Engineer: This site sets oily and aromatic side chains right beside positively charged ones, so a binder has to cover a greasy surface while accommodating charge. The target is an IS110 family transposase from Erysipelotrichales, possibly a single domain of it, and the binder is a 68-residue minibinder.

The target sequence is MMEGPIISIDVSNGNSHYILFEKNNKKVGGVHKINHDVEGFAHLKTDIKMLSDKVGEEVCVVYEATGVYTRPLQRFLEKNDIKKYIISPLESARKRKEGIHSKKTDKLDPIAISKVYYDRQ

The starting binder is SRFLEEIRAVNPDDPDAVRQTVEIMERSEDDPAYIEMLEVAISILERIDTPEGRRMYRHFKLDLFFLQ

The predicted pose of the binder on its target:
Amino acid sequence: MMEGPIISIDVSNGNSHYILFEKNNKKVGGVHKINHDVEGFAHLKTDIKMLSDKVGEEVCVVYEATGVYTRPLQRFLEKNDIKKYIISPLESARKRKEGIHSKKTDKLDPIAISKVYYDRQ
Amino acid sequence: SRFLEEIRAVNPDDPDAVRQTVEIMERSEDDPAYIEMLEVAISILERIDTPEGRRMYRHFKLDLFFLQ
């Protein structure tokens, strides 16, 4: 169900940026940055718990499939039984083509990632 | 596993060793020997003293850590 709270994560080589959403169009706070290490993923887990406690619902972590660079995050989420949704390359490519007014870069930011998730049935 | 043979053949002294290692690991994500491949990749990268080599060393160590 594409209605509940999420954390949209833009995964890069060695670090990630993310935004918390209580629901579609309702972000909480600003952009967070973590390094890919035990401390960074522990910080993410703290934000997941805080958001889940605030909304009273299970949080889903949403990110693009970017191959080798997403593997530590994916392993971490699976090890901790954290709900996730991985945006396929096809979904990503379709979203990039929709942006008439989007930036000329091909990268989806956490806002755009959240729209891919919430716009699904 | 042929990917295991490929990663074992990477020469740490090759200026492209980091790139080669990453590309092999990318193609092998579903290989049943993936954990053993991680151990080999980590061993290769441990000998490479460049910023990218150190970054990928930490990356694969983290991947291995969560798989165990």
């Amino acid at each position: 169900m594409m209605e509940g709270p999420i954390i949209s994560i833009d995964v890069s080589n060695g670090n990630s940026h993310y935004i918390l959403f209580e629901k579609n169009n309702k972000k909480v706070g600003g952009v967070h940055k973590i390094n890919h290490d035990v401390e960074g993923f522990a910080h993410l887990k703290t934000d997941i718990k805080m958001l889940s406690d605030k909304v009273g619902e299970e949080v889903c972590v949403v990110y693009e499939a970017t191959g080798v660079y997403t593997r530590p995050l994916q392993r971490f989420l699976e090890k901790n039984d954290i709900k996730k949704y991985i945006i396929s390359p096809l979904e990503s490519a379709r979203k990039r083509k929709e942006g008439i007014h989007s930036k000329k870069t091909d990268k989806l930011d956490p806002i755009a990632i959240s729209k891919v998730y919430y716009d699904r049935q | 596993s042929r990917f295991l043979e490929e990663i074992r053949a990477v020469n740490p002294d090759d200026p492209d060793a980091v790139r080669q290692t990453v590309e092999i690991m990318e193609r092998s994500e579903d290989d049943p020997a993936y954990i053993e491949m991680l151990e080999v990749a980590i061993s290769i990268l441990e000998r490479i003293d460049t910023p990218e080599g150190r970054r990928m060393y930490r990356h694969f160590k983290l991947d291995l850590f969560f798989l165990q």

Analyst: Every structure and binding outcome here is computed, and none is measured. The site is mostly helical, with target Val38, Phe41, Val68, Tyr69, Pro72 and Phe76 alongside Arg71, Arg75 and Lys79. Each variant is compared with its parent, the best design up to that point.

Engineer: How does p.Glu29Arg alter the way the binder recognises the target?

Analyst: Predicted recognition worsens. Glu29, in a binder loop, lies against target Arg71 and forms a salt bridge with it. Arginine replaces that attraction with a nearby like charge, the probable cause of the decline. Binder Arg55 gains contact with target Asn13, but the parent stays.

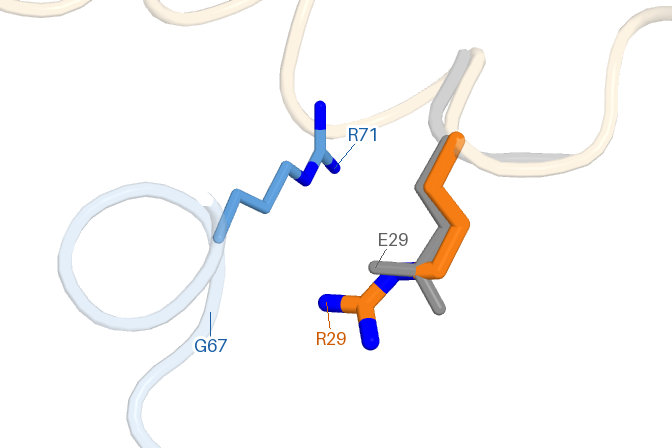
The p.Glu29Arg substitution near target Gly67 and Arg71, with the old side chain gray, the new one orange and target residues blue. Only one of the repeated predictions is pictured each time, with dashes for its possible hydrogen bonds; some don't hold up in repeat predictions, and the text doesn't count them.

Engineer: Is binding worse or better with p.Phe66Tyr?

Analyst: Better, by prediction, and this becomes the parent. In the binder's fourth helix, either ring rests against target Phe41, Arg75 and Phe76. A hydroxyl may suit the edge of a patch bordered by charge, but the unchanged contacts don't explain the gain.

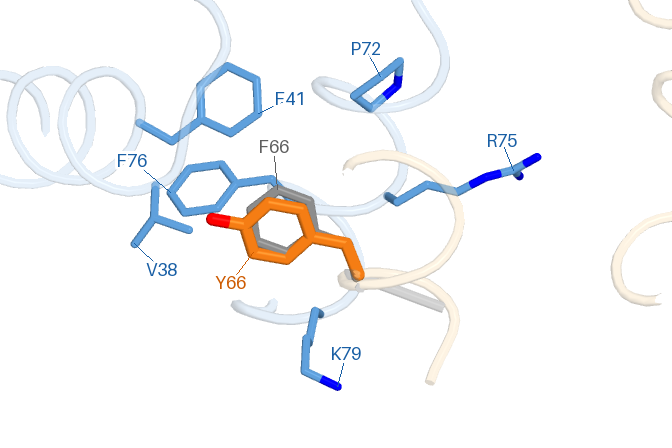
The p.Phe66Tyr substitution with target Phe41, Arg75, Phe76 and their neighbours.

Engineer: Estimate whether p.Val22Glu improves, impairs or maintains binding.

Analyst: It likely impairs predicted binding. Val22, in the second helix, only grazes target Val68 and Tyr69, whereas glutamate reaches Val68 and hydrogen-bonds to Tyr69. Those additions don't account for a decline, though partly burying a charge can be costly. Valine stays.

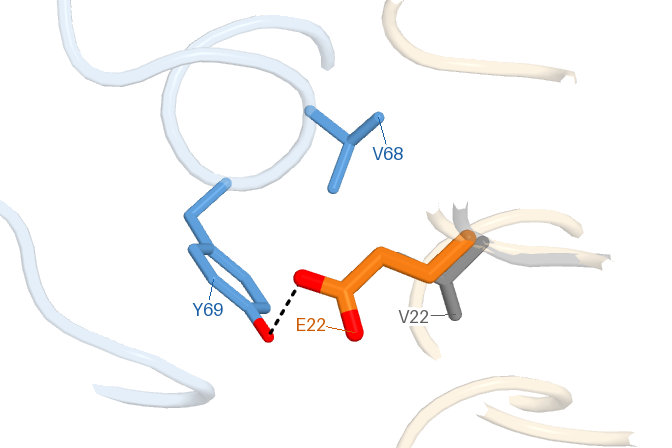
The p.Val22Glu substitution beside target Val68 and Tyr69.

Engineer: How do p.Asp63Glu and p.Tyr66Leu together alter recognition?

Analyst: Modelled recognition improves, and both carry forward. In the fourth helix, the longer Glu63 keeps the salt bridge to target Arg75 and also lies along Arg71 and Arg75. Leu66 retains the ring's partners and adds target Pro72, while binder Phe65 loses target Val38. Closer packing may help, but neither substitution can be credited alone.

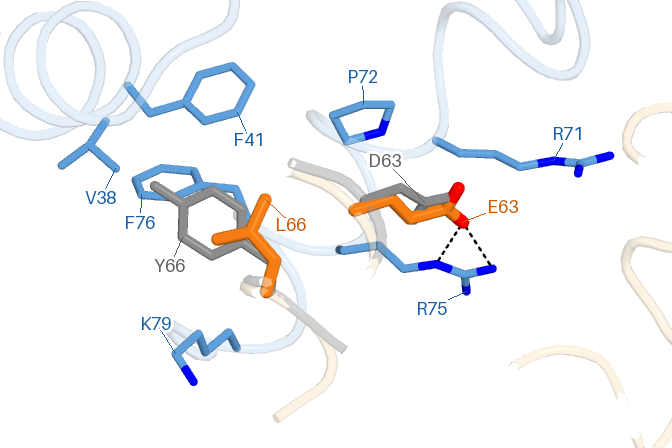
The p.Asp63Glu and p.Tyr66Leu substitutions among target Phe41, Arg71, Pro72, Arg75 and Phe76.

Engineer: Is binding worse or better with p.Met25Tyr and p.Glu63Gln?

Analyst: Far worse in the prediction, so the parent stands. No reliable bound arrangement emerges. In the parent, second-helix Met25 makes a backbone hydrogen bond with target Arg71, and Glu63 pairs with target Arg75. Glutamine cannot form that salt bridge, and tyrosine may crowd its surroundings, but their effects are inseparable here.

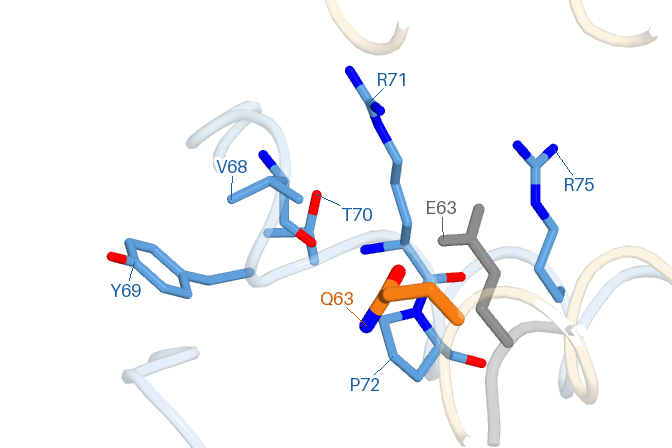
The p.Glu63Gln substitution, overlaid on the parent's pose, near target Arg71, Pro72 and Arg75.

Engineer: What is your estimate for p.His59Phe with p.Gln68Phe?

Analyst: They likely impair modelled binding severely, and neither is kept. His59, in the fourth helix, hydrogen-bonds to the backbone of target Val68. Phenylalanine still touches Val68, Tyr69 and Pro72 but has no side-chain group for that bond. At the binder's tail, replacing Gln68 reduces a backbone hydrogen bond with target Lys79 to a glancing contact. Either loss could matter.

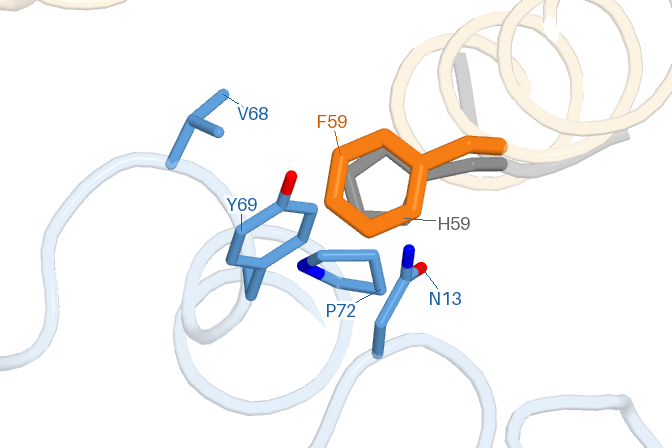
The p.His59Phe substitution with target Asn13, Val68, Tyr69 and Pro72.

Engineer: How do p.Leu62Asp, p.Leu66Pro and p.Leu67Phe alter recognition?

Analyst: Predicted recognition worsens drastically, and all are discarded. The binder cannot be placed with confidence. These fourth-helix leucines normally cover target His36, Phe41, Pro72, Arg75 and Phe76 between them. Aspartate brings charge to a largely oily surface, proline tends to break helices, and phenylalanine adds bulk, so several causes are plausible.

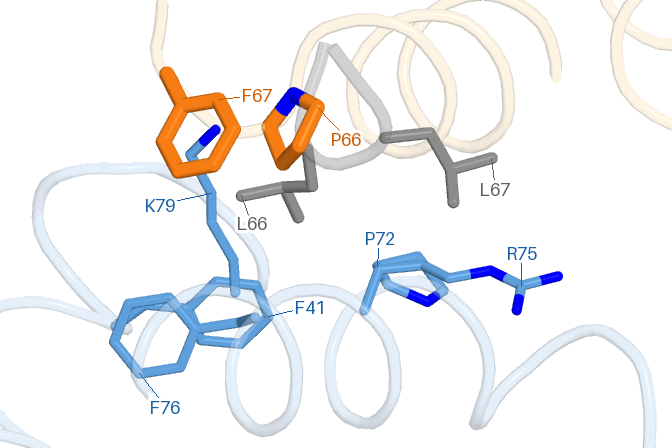
The p.Leu66Pro and p.Leu67Phe substitutions, overlaid on the parent's pose, near target Phe41, Arg75 and Phe76.

Engineer: Is binding worse or better with p.His59Asn?

Analyst: Neither; predicted binding is about the same, and the parent stays. Asparagine preserves the hydrogen bond to the target Val68 backbone and the contact with Pro72, while giving up packing against Val68 and Tyr69. That suggests the bond matters more than the ring.

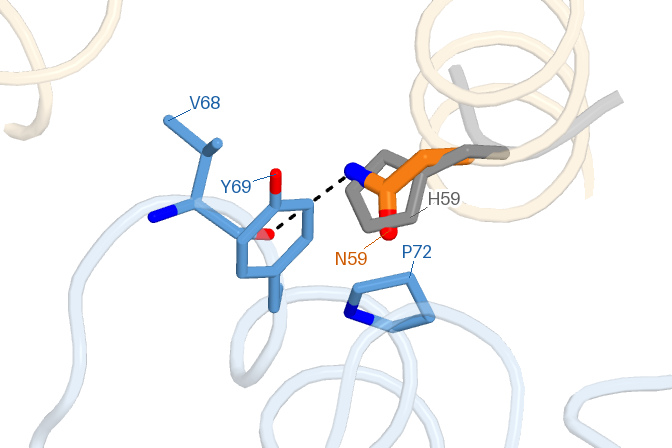
The p.His59Asn substitution beside target Val68, Tyr69 and Pro72.

Engineer: Estimate the effect of p.Tyr34Leu with p.Phe60His.

Analyst: They likely impair predicted binding greatly, and are dropped. Tyr34, in the third helix, lies against target Arg71 and hydrogen-bonds to it, while leucine merely skims Arg71 and Arg75. Fourth-helix Phe60 covers target Val68, which the more polar histidine hardly reaches. Binder Glu26 also loses its backbone hydrogen bond with Arg71. A new salt bridge from binder Glu63 to Arg71 and renewed contact between binder Phe65 and target Val38 apparently cannot compensate.

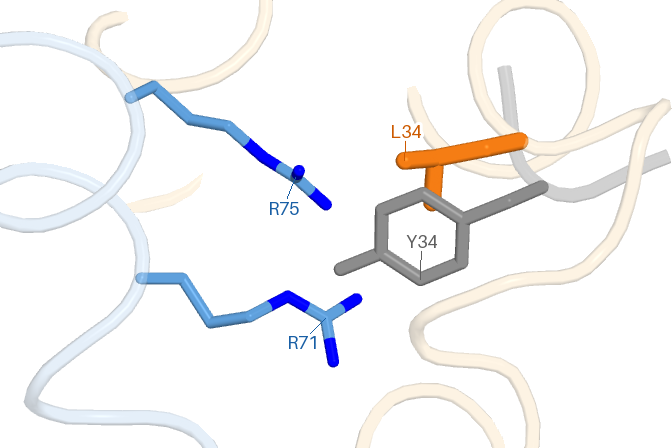
The p.Tyr34Leu substitution near target Arg71 and Arg75.

Engineer: How do p.Val22Glu, p.His59Asn and p.Leu66Tyr together alter recognition?

Analyst: Computed recognition improves, making this the parent. Glu22 meets target Val68, now without bonding to Tyr69. Asn59 keeps the bond to the Val68 backbone, and Tyr66 trades target Pro72 for Lys79. Binder Met56 swaps packing against Tyr69 for a backbone hydrogen bond, Glu63 gains target Pro72, and Phe65 regains target Val38, although Tyr34 loses its packing against target Arg71. Alone in earlier parents, Glu22 scores as a setback and Asn59 as neutral, so context seems to matter and no single substitution earns the credit.

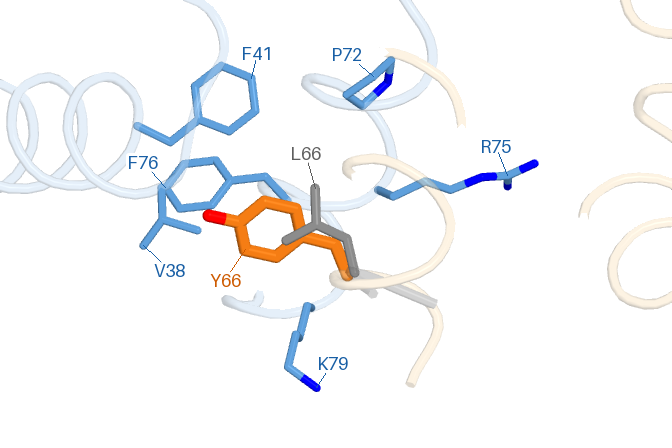
The p.Leu66Tyr substitution among target Phe41, Pro72, Arg75, Phe76 and Lys79.

Engineer: Is binding worse or better with p.Asn59Lys and p.Leu62Ile?

Analyst: Much worse, as modelled, so the parent holds. Lysine hydrogen-bonds to target Asn13 instead of the Val68 backbone. Isoleucine, branched nearer the main chain, keeps target Asp37 and Pro72 but loses His36 and Phe41. Binder Met56, Phe60 and Glu63 also shed contacts, suggesting the fourth helix sits less snugly.

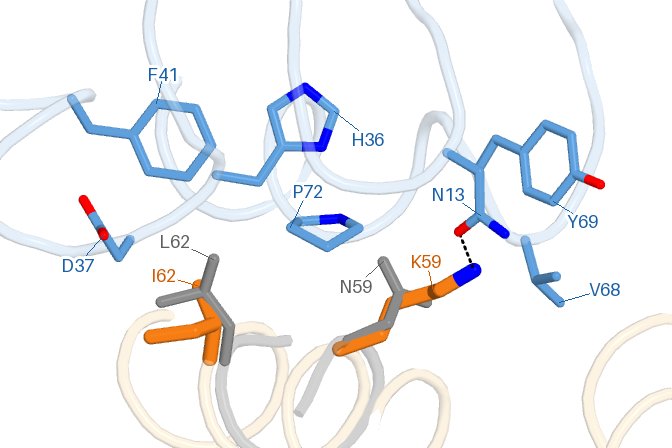
The p.Asn59Lys and p.Leu62Ile substitutions with target Asn13, His36, Phe41, Val68 and Pro72.

Engineer: Estimate the effect of p.Glu22Phe, p.Tyr66Trp and p.Leu67Trp.

Analyst: They likely impair computed binding sharply, and none is retained. Each larger residue keeps its predecessor's partners: target Val68 for position 22, the patch around Phe41 and Phe76 for 66, and Arg75 for 67. Binder Glu29 gains a salt bridge to Arg75, but Glu26 leaves target Gly67 and Met56 loses its bond with target Tyr69. The bulk may displace the binder, though the contacts leave that uncertain.

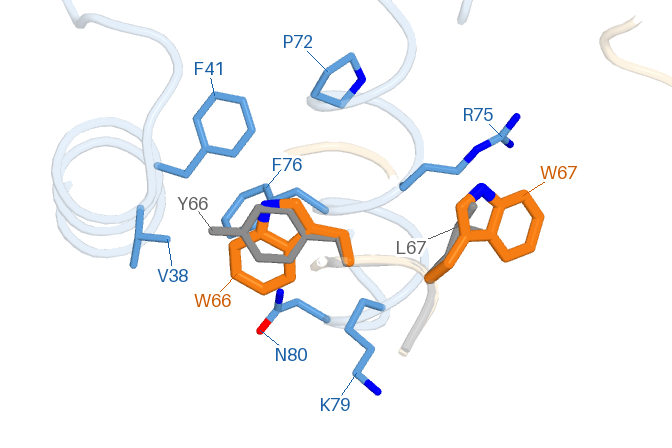
The p.Tyr66Trp and p.Leu67Trp substitutions near target Phe41, Arg75, Phe76 and Lys79.

Engineer: How does p.Gln68Asp alter recognition?

Analyst: Predicted recognition is essentially unchanged, and glutamine stays. The binder's last residue keeps its backbone hydrogen bond with target Lys79. Aspartate forms no salt bridge there, so its charge seems to add little.

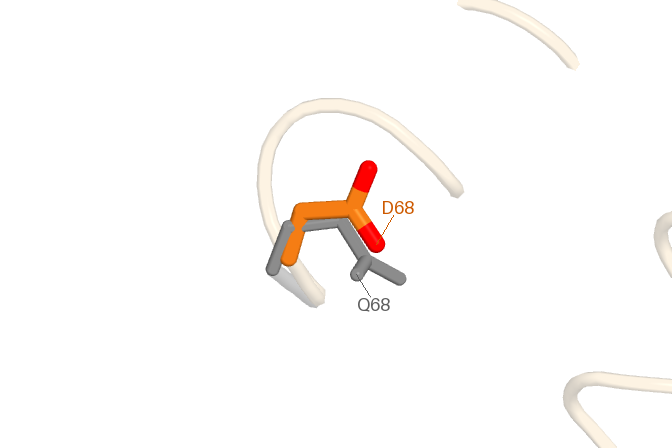
The p.Gln68Asp substitution, with no target residue close enough to be drawn.

Engineer: Is binding worse or better with p.Asn59Asp, p.Glu63Asp and p.Tyr66Ser?

Analyst: Far worse by prediction, and the parent remains. There is no trustworthy complex to inspect. Aspartate at 59 cannot donate a hydrogen bond to the target Val68 backbone, and serine is too small to cover target Phe41 and Phe76. Asp63 shortens the side chain, but it pairs with target Arg75 in the starting design, making it a weaker suspect.

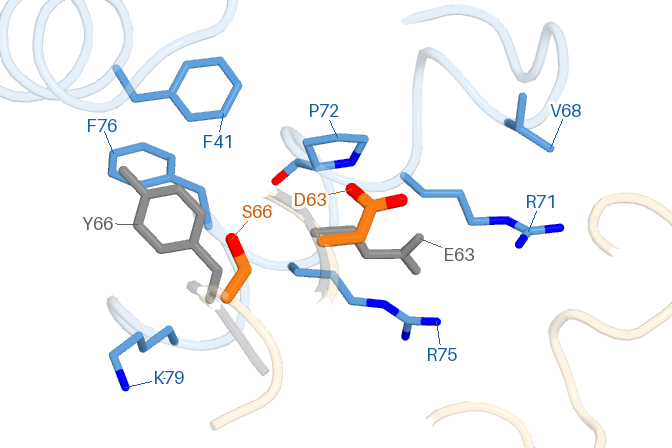
The p.Glu63Asp and p.Tyr66Ser substitutions, overlaid on the parent's pose, near target Phe41, Arg71, Arg75 and Phe76.

Engineer: Estimate whether p.Asn59Phe improves, impairs or maintains binding.

Analyst: It likely impairs predicted binding heavily, so asparagine stays. The ring touches target Asn13, Gly14, Tyr69 and Pro72, but the bond to the Val68 backbone disappears, as does binder Met56's bond with Tyr69. Since this substitution comes alone, it supports the inference that extra oily contact cannot replace the polar link.

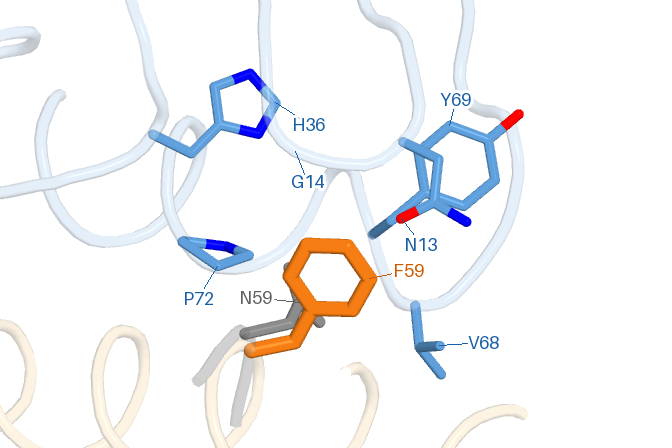
The p.Asn59Phe substitution among target Asn13, Gly14, Val68, Tyr69 and Pro72.

Engineer: How does p.Phe65Leu alter recognition?

Analyst: Modelled recognition hardly changes, and the parent is kept. Phe65, in the fourth helix, leans on target Val38, which leucine only brushes. This contact comes and goes across variants and is probably peripheral.

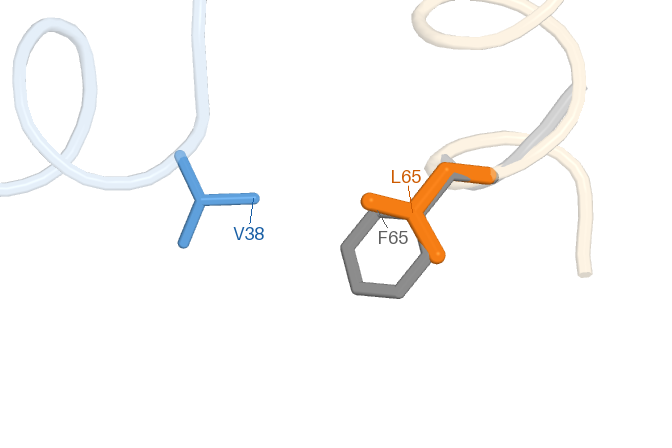
The p.Phe65Leu substitution beside target Val38.

Engineer: Is binding worse or better with p.Met25Lys, p.Arg55Gln and p.Met56Tyr?

Analyst: Worse, in the prediction, and none carries forward. Lys25 puts positive charge near target Arg71 and loses the backbone bond with it. In the fourth helix, position 55 moves from target Tyr69 to a hydrogen bond with Asn13, while 56 exchanges its bond with Tyr69 for contact with target Val68. Binder Glu26 gains a salt bridge to Arg71, but both it and Tyr34 lose their earlier hydrogen bonds there. Disturbing that network plausibly contributes.

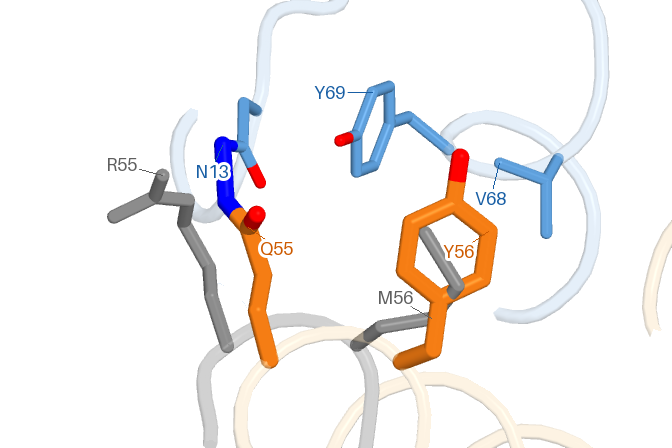
The p.Arg55Gln and p.Met56Tyr substitutions with target Asn13, Val68 and Tyr69.

Engineer: What is your estimate for p.Glu29Leu with p.Asn59His?

Analyst: They likely impair computed binding greatly, leaving the parent in place. Leucine still touches target Arg71 but cannot form the salt bridge. Histidine keeps target Tyr69 and Pro72 yet misses the Val68 backbone, and binder Met56 loses its bond with Tyr69. Histidine does bond to Val68 in earlier parents, so its fit appears to depend on its surroundings.

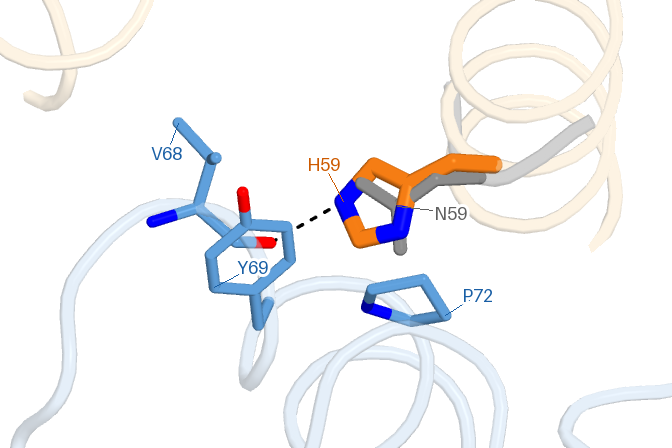
The p.Asn59His substitution beside target Val68, Tyr69 and Pro72.

Engineer: Which design is best overall?

Analyst: The one carrying p.Val22Glu, p.His59Asn, p.Asp63Glu and p.Phe66Tyr. It is predicted to bind far better than the start, with a confidently modelled interface.

Its sequence is SRFLEEIRAVNPDDPDAVRQTEEIMERSEDDPAYIEMLEVAISILERIDTPEGRRMYRNFKLELFYLQ

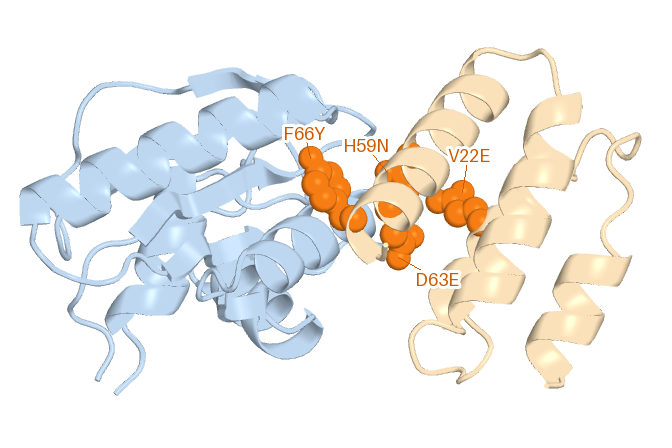
The whole final complex, with the target pale blue, the binder pale orange and side chains that differ from the start as orange spheres.

Engineer: What does this target want from a binder?

Analyst: The predictions favor acidic partners for its arginines: binder Glu29 for target Arg71 and Glu63 for target Arg75, with binder Tyr34 and the backbone at 25 and 26 also bonding to Arg71. Binder position 59 suits a compact hydrogen-bond donor that reaches the target Val68 backbone, such as asparagine or, in some settings, histidine.

Around those polar links, they favor binder Phe60 over target Val68, Leu62 against target Phe41 and Pro72, and tyrosine or leucine at 66 across target Phe41 and Phe76. Binder positions 65 and 68 tolerate some change, while glutamate at 22 depends on context.

They disfavor positive charge beside target Arg71 and phenylalanine at binder position 59. With less certainty, because these changes come in combinations, they also argue against neutralising either arginine's acidic partner, and against charge, proline, very small residues or tryptophan where the fourth helix meets the oily patch.